# Mutating a nanobody against a BrnT family toxin

The target is a BrnT family toxin from Alphaproteobacteria.

Target sequence: MALAAGGGYGDDTHAACPGWLAERICRNNFVVTTRFEWDPAKAASNLRKHGIGFESAVRVFADPFLLTAPDRVEGGELRWKAIGSIGDIAVLLVVHTITERDEDGREIEIVRIISARRADRTERRRYERESRPFRR

Starting nanobody, numbered sequentially along the chain: QVQLQESGGGLVQPGGSLRLSCAASGLTSSLNTMSWYRQAPGKERELVATTLSVGDITQYADSVKGRFTISRDNAKNTVSLQMNSLKPEDTAVYYCNLKALGRRGEYEYWGQGTQVTVSS

The two are predicted to dock like this:
Amino acid sequence: MALAAGGGYGDDTHAACPGWLAERICRNNFVVTTRFEWDPAKAASNLRKHGIGFESAVRVFADPFLLTAPDRVEGGELRWKAIGSIGDIAVLLVVHTITERDEDGREIEIVRIISARRADRTERRRYERESRPFRR
Amino acid sequence: QVQLQESGGGLVQPGGSLRLSCAASGLTSSLNTMSWYRQAPGKERELVATTLSVGDITQYADSVKGRFTISRDNAKNTVSLQMNSLKPEDTAVYYCNLKALGRRGEYEYWGQGTQVTVSS
Repeated sequence: MALAAGGGYGDDTHAACPGWLAERICRNNFVVTTRFEWDPAKAASNLRKHGIGFESAVRVFADPFLLTAPDRVEGGELRWKAIGSIGDIAVLLVVHTITERDEDGREIEIVRIISARRADRTERRRYERESRPFRR
Repeated sequence: QVQLQESGGGLVQPGGSLRLSCAASGLTSSLNTMSWYRQAPGKERELVATTLSVGDITQYADSVKGRFTISRDNAKNTVSLQMNSLKPEDTAVYYCNLKALGRRGEYEYWGQGTQVTVSS
């Protein structure tokens, strides 16, 4: 079972999976599965501040050119920054964590989205430089 | 330790088909992309197709859209590339790639490659 990932869709234990994730994550419980989660209040704040919804932000993880690096430890939690594209529209910087949760004897990887914004000029240049050789 | 093993390359006439397969062993992270790249002699390695471990998300290079299909079996950690309507310009070494995102960061793995030759 996957917990819902969505800015305004609540934080109860039965909230729906994001559409592009729902079929695989919610049904696949034999191997380590991945679930995206977030705080709805943070998602709302992020949308107001940056114009980026977290349901859109998770799409960077489908980018084969995703770049990741440690960001910082905050509240005892290691945060990562991920730079990736969502289609041909934007390059985003997404701050997230990855943790494990045991649910009913199954191990679930939880990717929690903390913030998302458009990559700045330097970040976008790095992303484009590292992906350029492979885009022919 | 992740290891990738490609298979299915070979010699085929123009218009023919081949199916490449890549099996990943040792994978402990569930969030990853598996991709096919190719490199023709004297050219840079280029992305051909990609699939994400969650969802039905795929991407293709423009040059192969409509002819190639990537598919994935997460239970076996295997990705396949069905290549139809092959052309001489598809001749290349095809490489399997896996990029995993785990608790300790990202990891990237490459297979050894399998040769595809399309010639009359």

All structures and binding effects here were computed, and none has been tested experimentally.

## Design 1: E106Q

Binder E106, in CDR3, only grazed target L66 and T68. The models suggested that E106Q may render the binder far more potent than the starting design.

Q106 hydrogen-bonded to the target's L66 backbone and rested against T68, and the pose shifted. Glutamine has glutamate's reach without its charge, which probably suited this uncharged patch. This became the baseline.

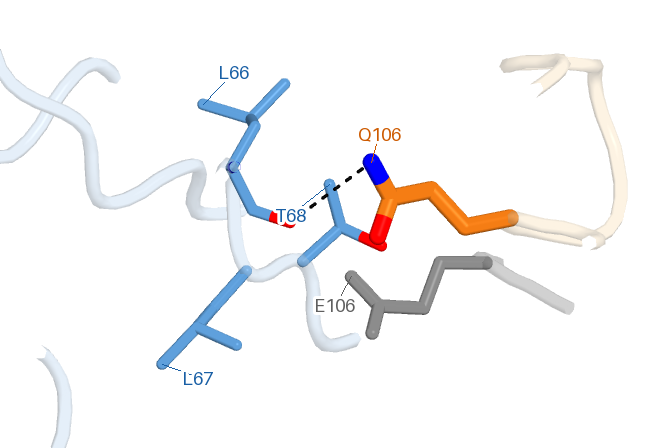
E106Q beside target L66, L67 and T68, with the old side chain gray, the new one orange and target residues blue. Only one of the repeated predictions is pictured each time, with dashes for its possible hydrogen bonds; the text follows the consensus of the predictions, so the two can differ.

## Design 2: G55L

Binder G55, in CDR2, had no stable contact with the target. With G55L introduced, we saw tighter predicted binding.

L55 lay against target F36 and V58, so the likely benefit was covering a hydrophobic patch that glycine could not reach. As the pose adjusted, binder I57 and N74 picked up target R59 and F30, respectively, while binder L101 left target T68. G55L joined the baseline.

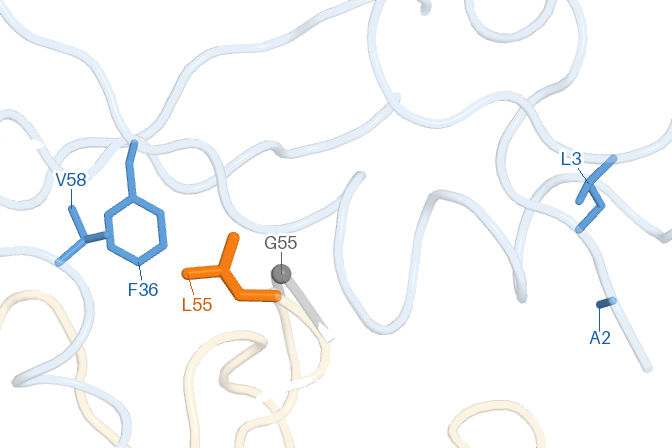
G55L with target F36 and V58, plus A2 and L3.

## Design 3: L55F/Q59Y/G105N

In CDR2, L55 touched target F36 and V58, and Q59 hydrogen-bonded to the target's A62 backbone. CDR3's G105 brushed target W80. Together, the changes seemed to hurt predicted binding badly.

The complex could not be modeled reliably. Crowding from the larger side chains or loss of the hydrogen bond could have been responsible, but no single mutation could be blamed. The baseline stayed.

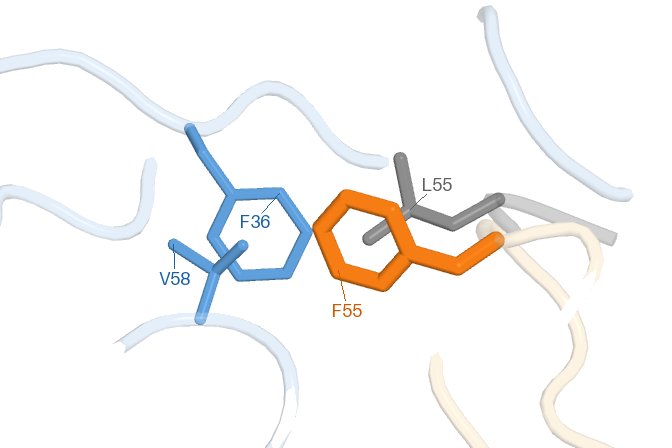
L55F near target F36 and V58, with the variant overlaid on the earlier pose.

## Design 4: L55S

This design exchanged the CDR2 leucine covering target F36 and V58 for serine. In the computational screen, L55S was predicted to weaken binding sharply.

S55 made no lasting contact, and the shifted binder also lost its V54, I57 and N74 contacts with target F36, R59 and F30, respectively. Serine was probably too short and polar for the patch. Leucine was kept.

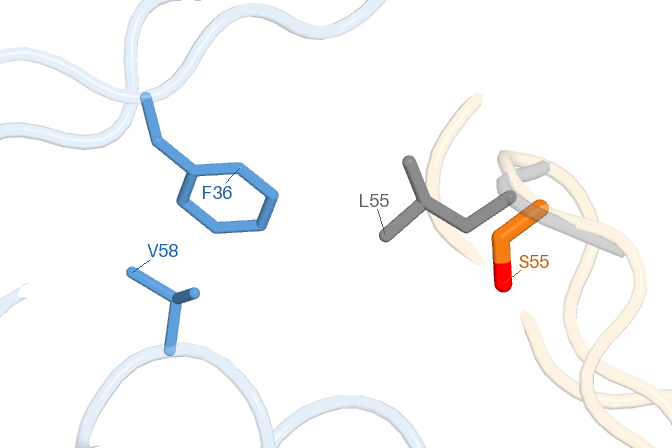
L55S beside target F36 and V58.

## Design 5: K99Y

Binder K99, in CDR3, donated a hydrogen bond to the backbone of target P64. Under K99Y, the modeled interface became much weaker.

No dependable binding mode emerged. Lysine's slim, flexible chain can bring an amine to a backbone carbonyl, a job that a rigid ring probably could not do in the same space. K99 remained.

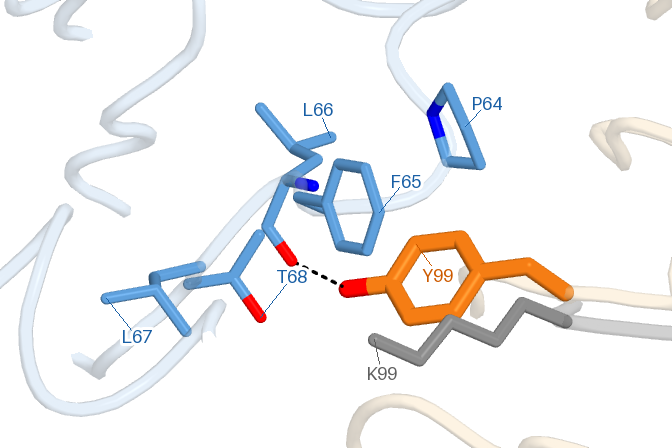
K99Y alongside the target stretch from P64 to T68.

## Design 6: L52Y

Binder L52, in CDR2, sat against target F61 and A62 in a helix. By prediction, L52Y may render the binder far less potent than the baseline.

Y52 kept both contacts, but the pose moved: binder S30 lost target T33, including a backbone hydrogen bond, and binder L31 lost target T34. Accommodating tyrosine's length or polar tip may have pulled CDR1 away. The mutation was dropped.

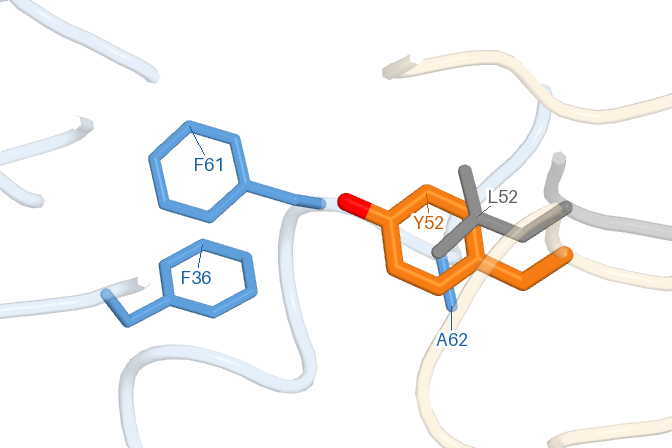
L52Y with target F36, F61 and A62.

## Design 7: L55Q

Here glutamine replaced the CDR2 leucine touching target F36 and V58. Once L55Q was introduced, we saw much looser computed binding.

Q55 reached F36 but not V58. In the altered pose, binder S30 gained target V32 and binder N74 lost target F30. Taken with the serine result, this suggested that the patch needed nonpolar character as well as reach. L55 stayed.

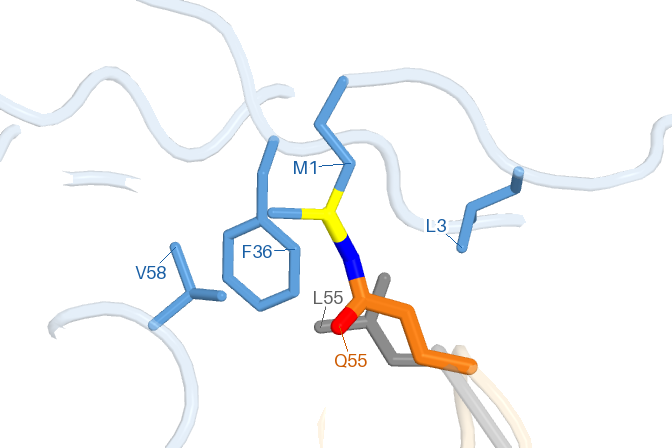
L55Q near target F36, V58, M1 and L3, with the previous binder overlaid on the new pose.

## Design 8: S29A/N32Y/L52F

In CDR1, S29 skimmed target E109 and N32 had no regular partner. CDR2's L52 touched target F61 and A62. The combined change seemed to help predicted binding.

F52 kept both contacts and added target F36, while A29 and Y32 made no stable contacts. The pose shifted, costing binder S30 its hydrogen bond to the target's T33 backbone, binder L31 its contact with target F61, and binder L55 its contact with target F36.

A ring without tyrosine's hydroxyl plausibly fitted between the two target phenylalanines, but L52F was never tested alone, so the credit belonged to the set. All three entered the baseline.

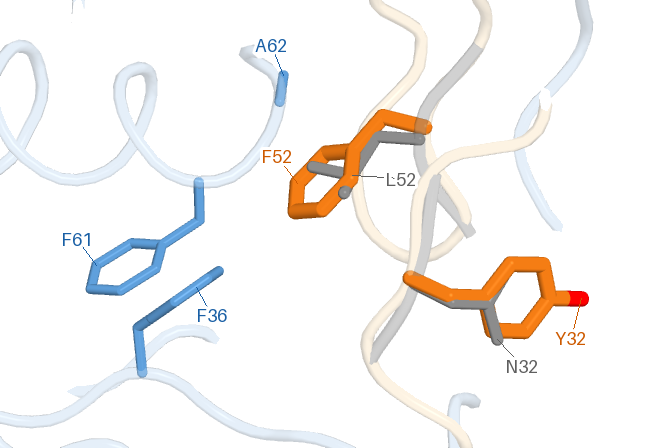
L52F and N32Y, shown with target F36, F61 and A62.

## Design 9: T50I/F52G/I57Q

All three positions lay in CDR2. T50 touched target P64, F52 touched target F36, F61 and A62, and I57 touched target R59 and A62. In the screen, T50I/F52G/I57Q was predicted to weaken binding severely.

The binder could not be placed with confidence. Removing a ring and making position 57 polar probably stripped away hydrophobic packing, though the individual effects could not be separated. The baseline held.

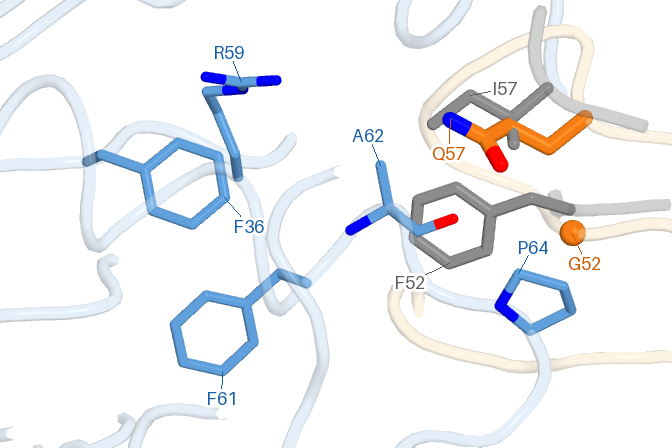
F52G and I57Q near target F36, R59, F61, A62 and P64.

## Design 10: L31Y

Binder L31, in CDR1, rested on target T34 in a strand. Under L31Y, the predicted interface became far weaker.

There was no trustworthy pose from which to read new contacts. Tyrosine may have been too bulky or too polar for the space leucine occupied. L31 was retained.

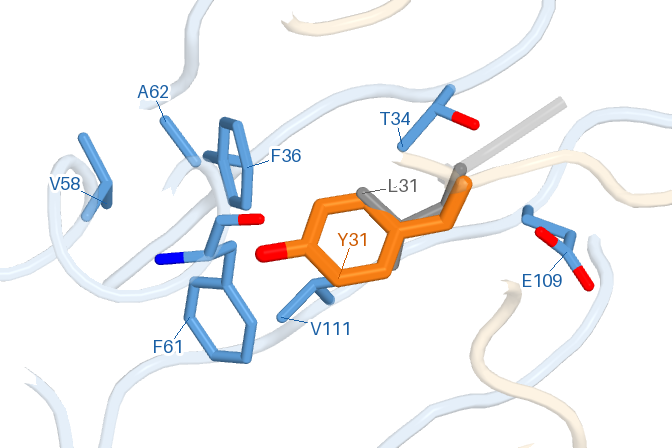
L31Y overlaid on the earlier pose, near target T34, F36, F61 and E109.

## Design 11: L31H/F52M/D56F

CDR1's L31 touched target T34. In CDR2, F52 met target F36, F61 and A62, while D56 had no consistent contact. The calculations indicated that L31H/F52M/D56F may render the binder much less potent than the baseline.

The resulting pose was too uncertain to interpret. A polar ring at 31 or a flexible chain at 52 might have disrupted packing, but D56F could also have contributed. None was carried forward.

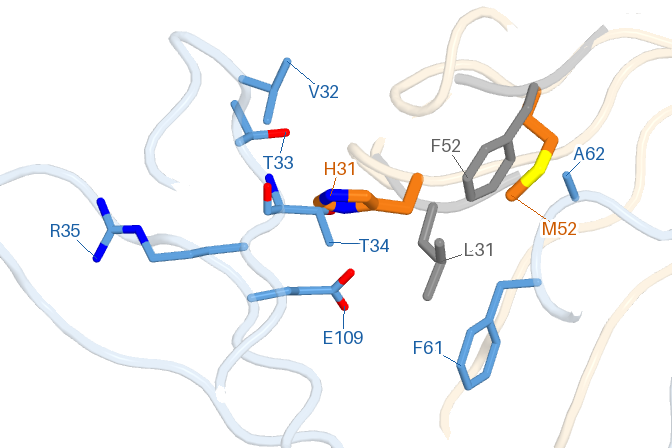
L31H and F52M overlaid on the earlier pose, with target T34, F61, A62 and E109 among the residues drawn.

## Design 12: F52K

Lysine replaced the CDR2 ring that contacted target F36, F61 and A62. On introducing F52K, we saw far looser predicted binding.

The model found no convincing arrangement for the complex. Trading an aromatic surface for a charge among nonpolar residues was the likely problem. F52 stayed.

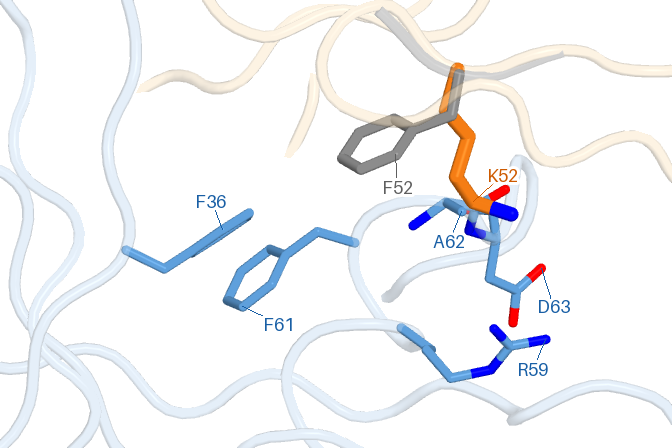
F52K overlaid on the earlier pose, beside target F36, R59, F61, A62 and D63.

## Design 13: T51F

Binder T51, in CDR2, made no persistent contact with the target. The T51F change seemed to hurt modeled binding.

F51 found no stable partner either, although the pose moved. The contacts did not explain the loss; the ring may have disturbed the nanobody's own packing. The baseline was unchanged.

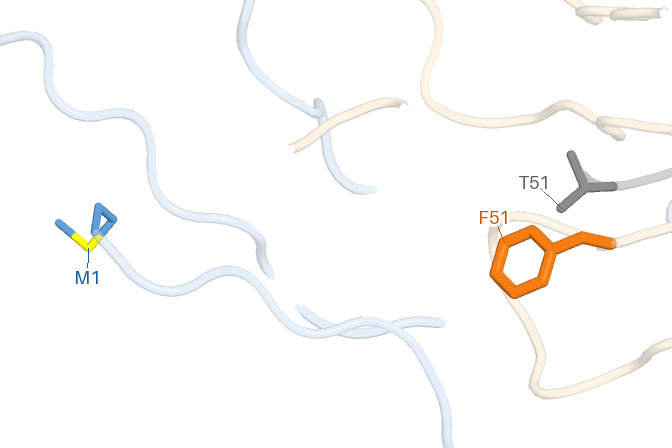
T51F, shown with target M1.

## Design 14: L101Y

Binder L101, in CDR3, lay against target F61 and I98. Computationally, L101Y was predicted to leave binding about the same.

Y101 moved to target L66 and T68, which binder Q106 stopped contacting. Meanwhile, binder L31 regained target F61, and binder S30 gained a backbone hydrogen bond with target T34. The gains and losses apparently canceled, and leucine was kept.

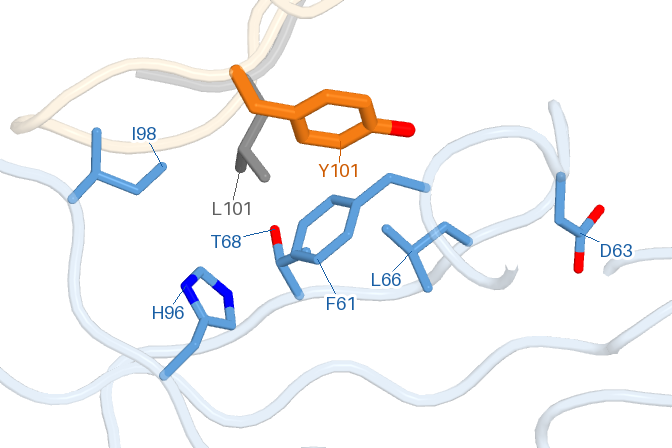
L101Y among target F61, L66, T68 and I98.

## Design 15: Q106R

Binder Q106, in CDR3, hydrogen-bonded to the target's L66 backbone and touched T68. Under Q106R, the computed interface became neither clearly stronger nor weaker.

R106 made only glancing contact with both, while binder K99 settled against target P64 in a shifted pose. Since losing the hydrogen bond cost so little, the benefit in design 1 may have come mainly from removing the negative charge. Q106 stayed.

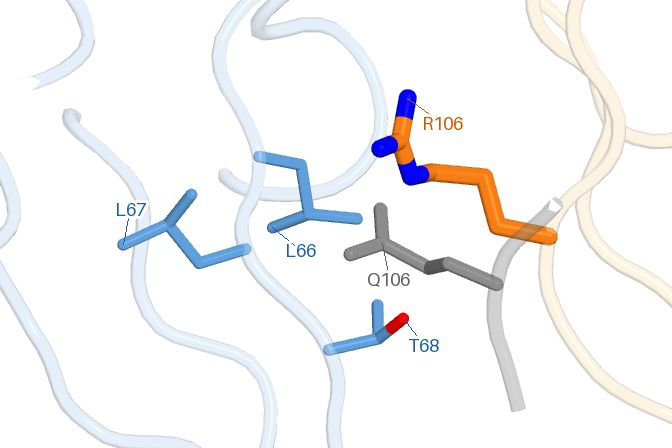
Q106R beside target L66, L67 and T68.

## What this target wants from a binder

The best overall was design 8, carrying S29A/N32Y/L52F/G55L/E106Q. It had a confidently modeled interface and far better predicted binding than the starting nanobody.

Final sequence: QVQLQESGGGLVQPGGSLRLSCAASGLTASLYTMSWYRQAPGKERELVATTFSVLDITQYADSVKGRFTISRDNAKNTVSLQMNSLKPEDTAVYYCNLKALGRRGQYEYWGQGTQVTVSS

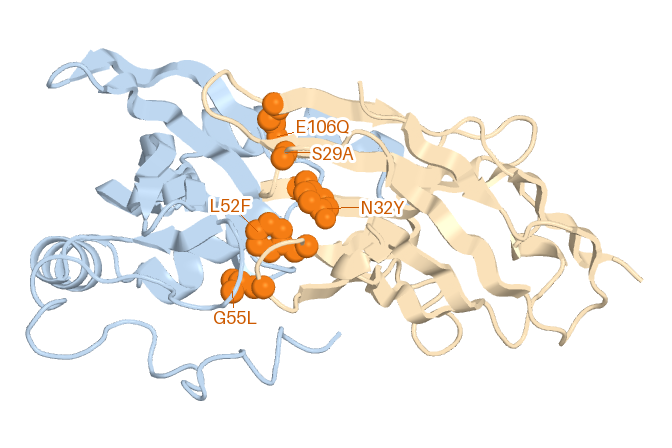
The final complex, with the target pale blue, the binder pale orange and the mutated side chains as orange spheres.

The predictions favored nonpolar CDR2 side chains over target F36, F61 and A62, with binder F52 at the center and V54 and I57 alongside. Leucine was preferred at binder position 55, although it was tested alone only before F52 arrived and was no longer a steady contact afterward. In CDR1, the models favored keeping L31 against target T34.

In CDR3, they favored lysine at 99 for the target's P64 backbone, accepted leucine or tyrosine at 101, and preferred glutamine or arginine to glutamate at 106.

Other modeled contacts were never varied. Binder S30 hydrogen-bonded to target T34 and E109, binder R103 formed a salt bridge with target E100, and framework Y37, R45 and L47 met the target around P64, F65 and F134.

The predictions argued against lysine or tyrosine at binder position 52, serine or glutamine at 55, tyrosine at 31 or 99, and phenylalanine at 51.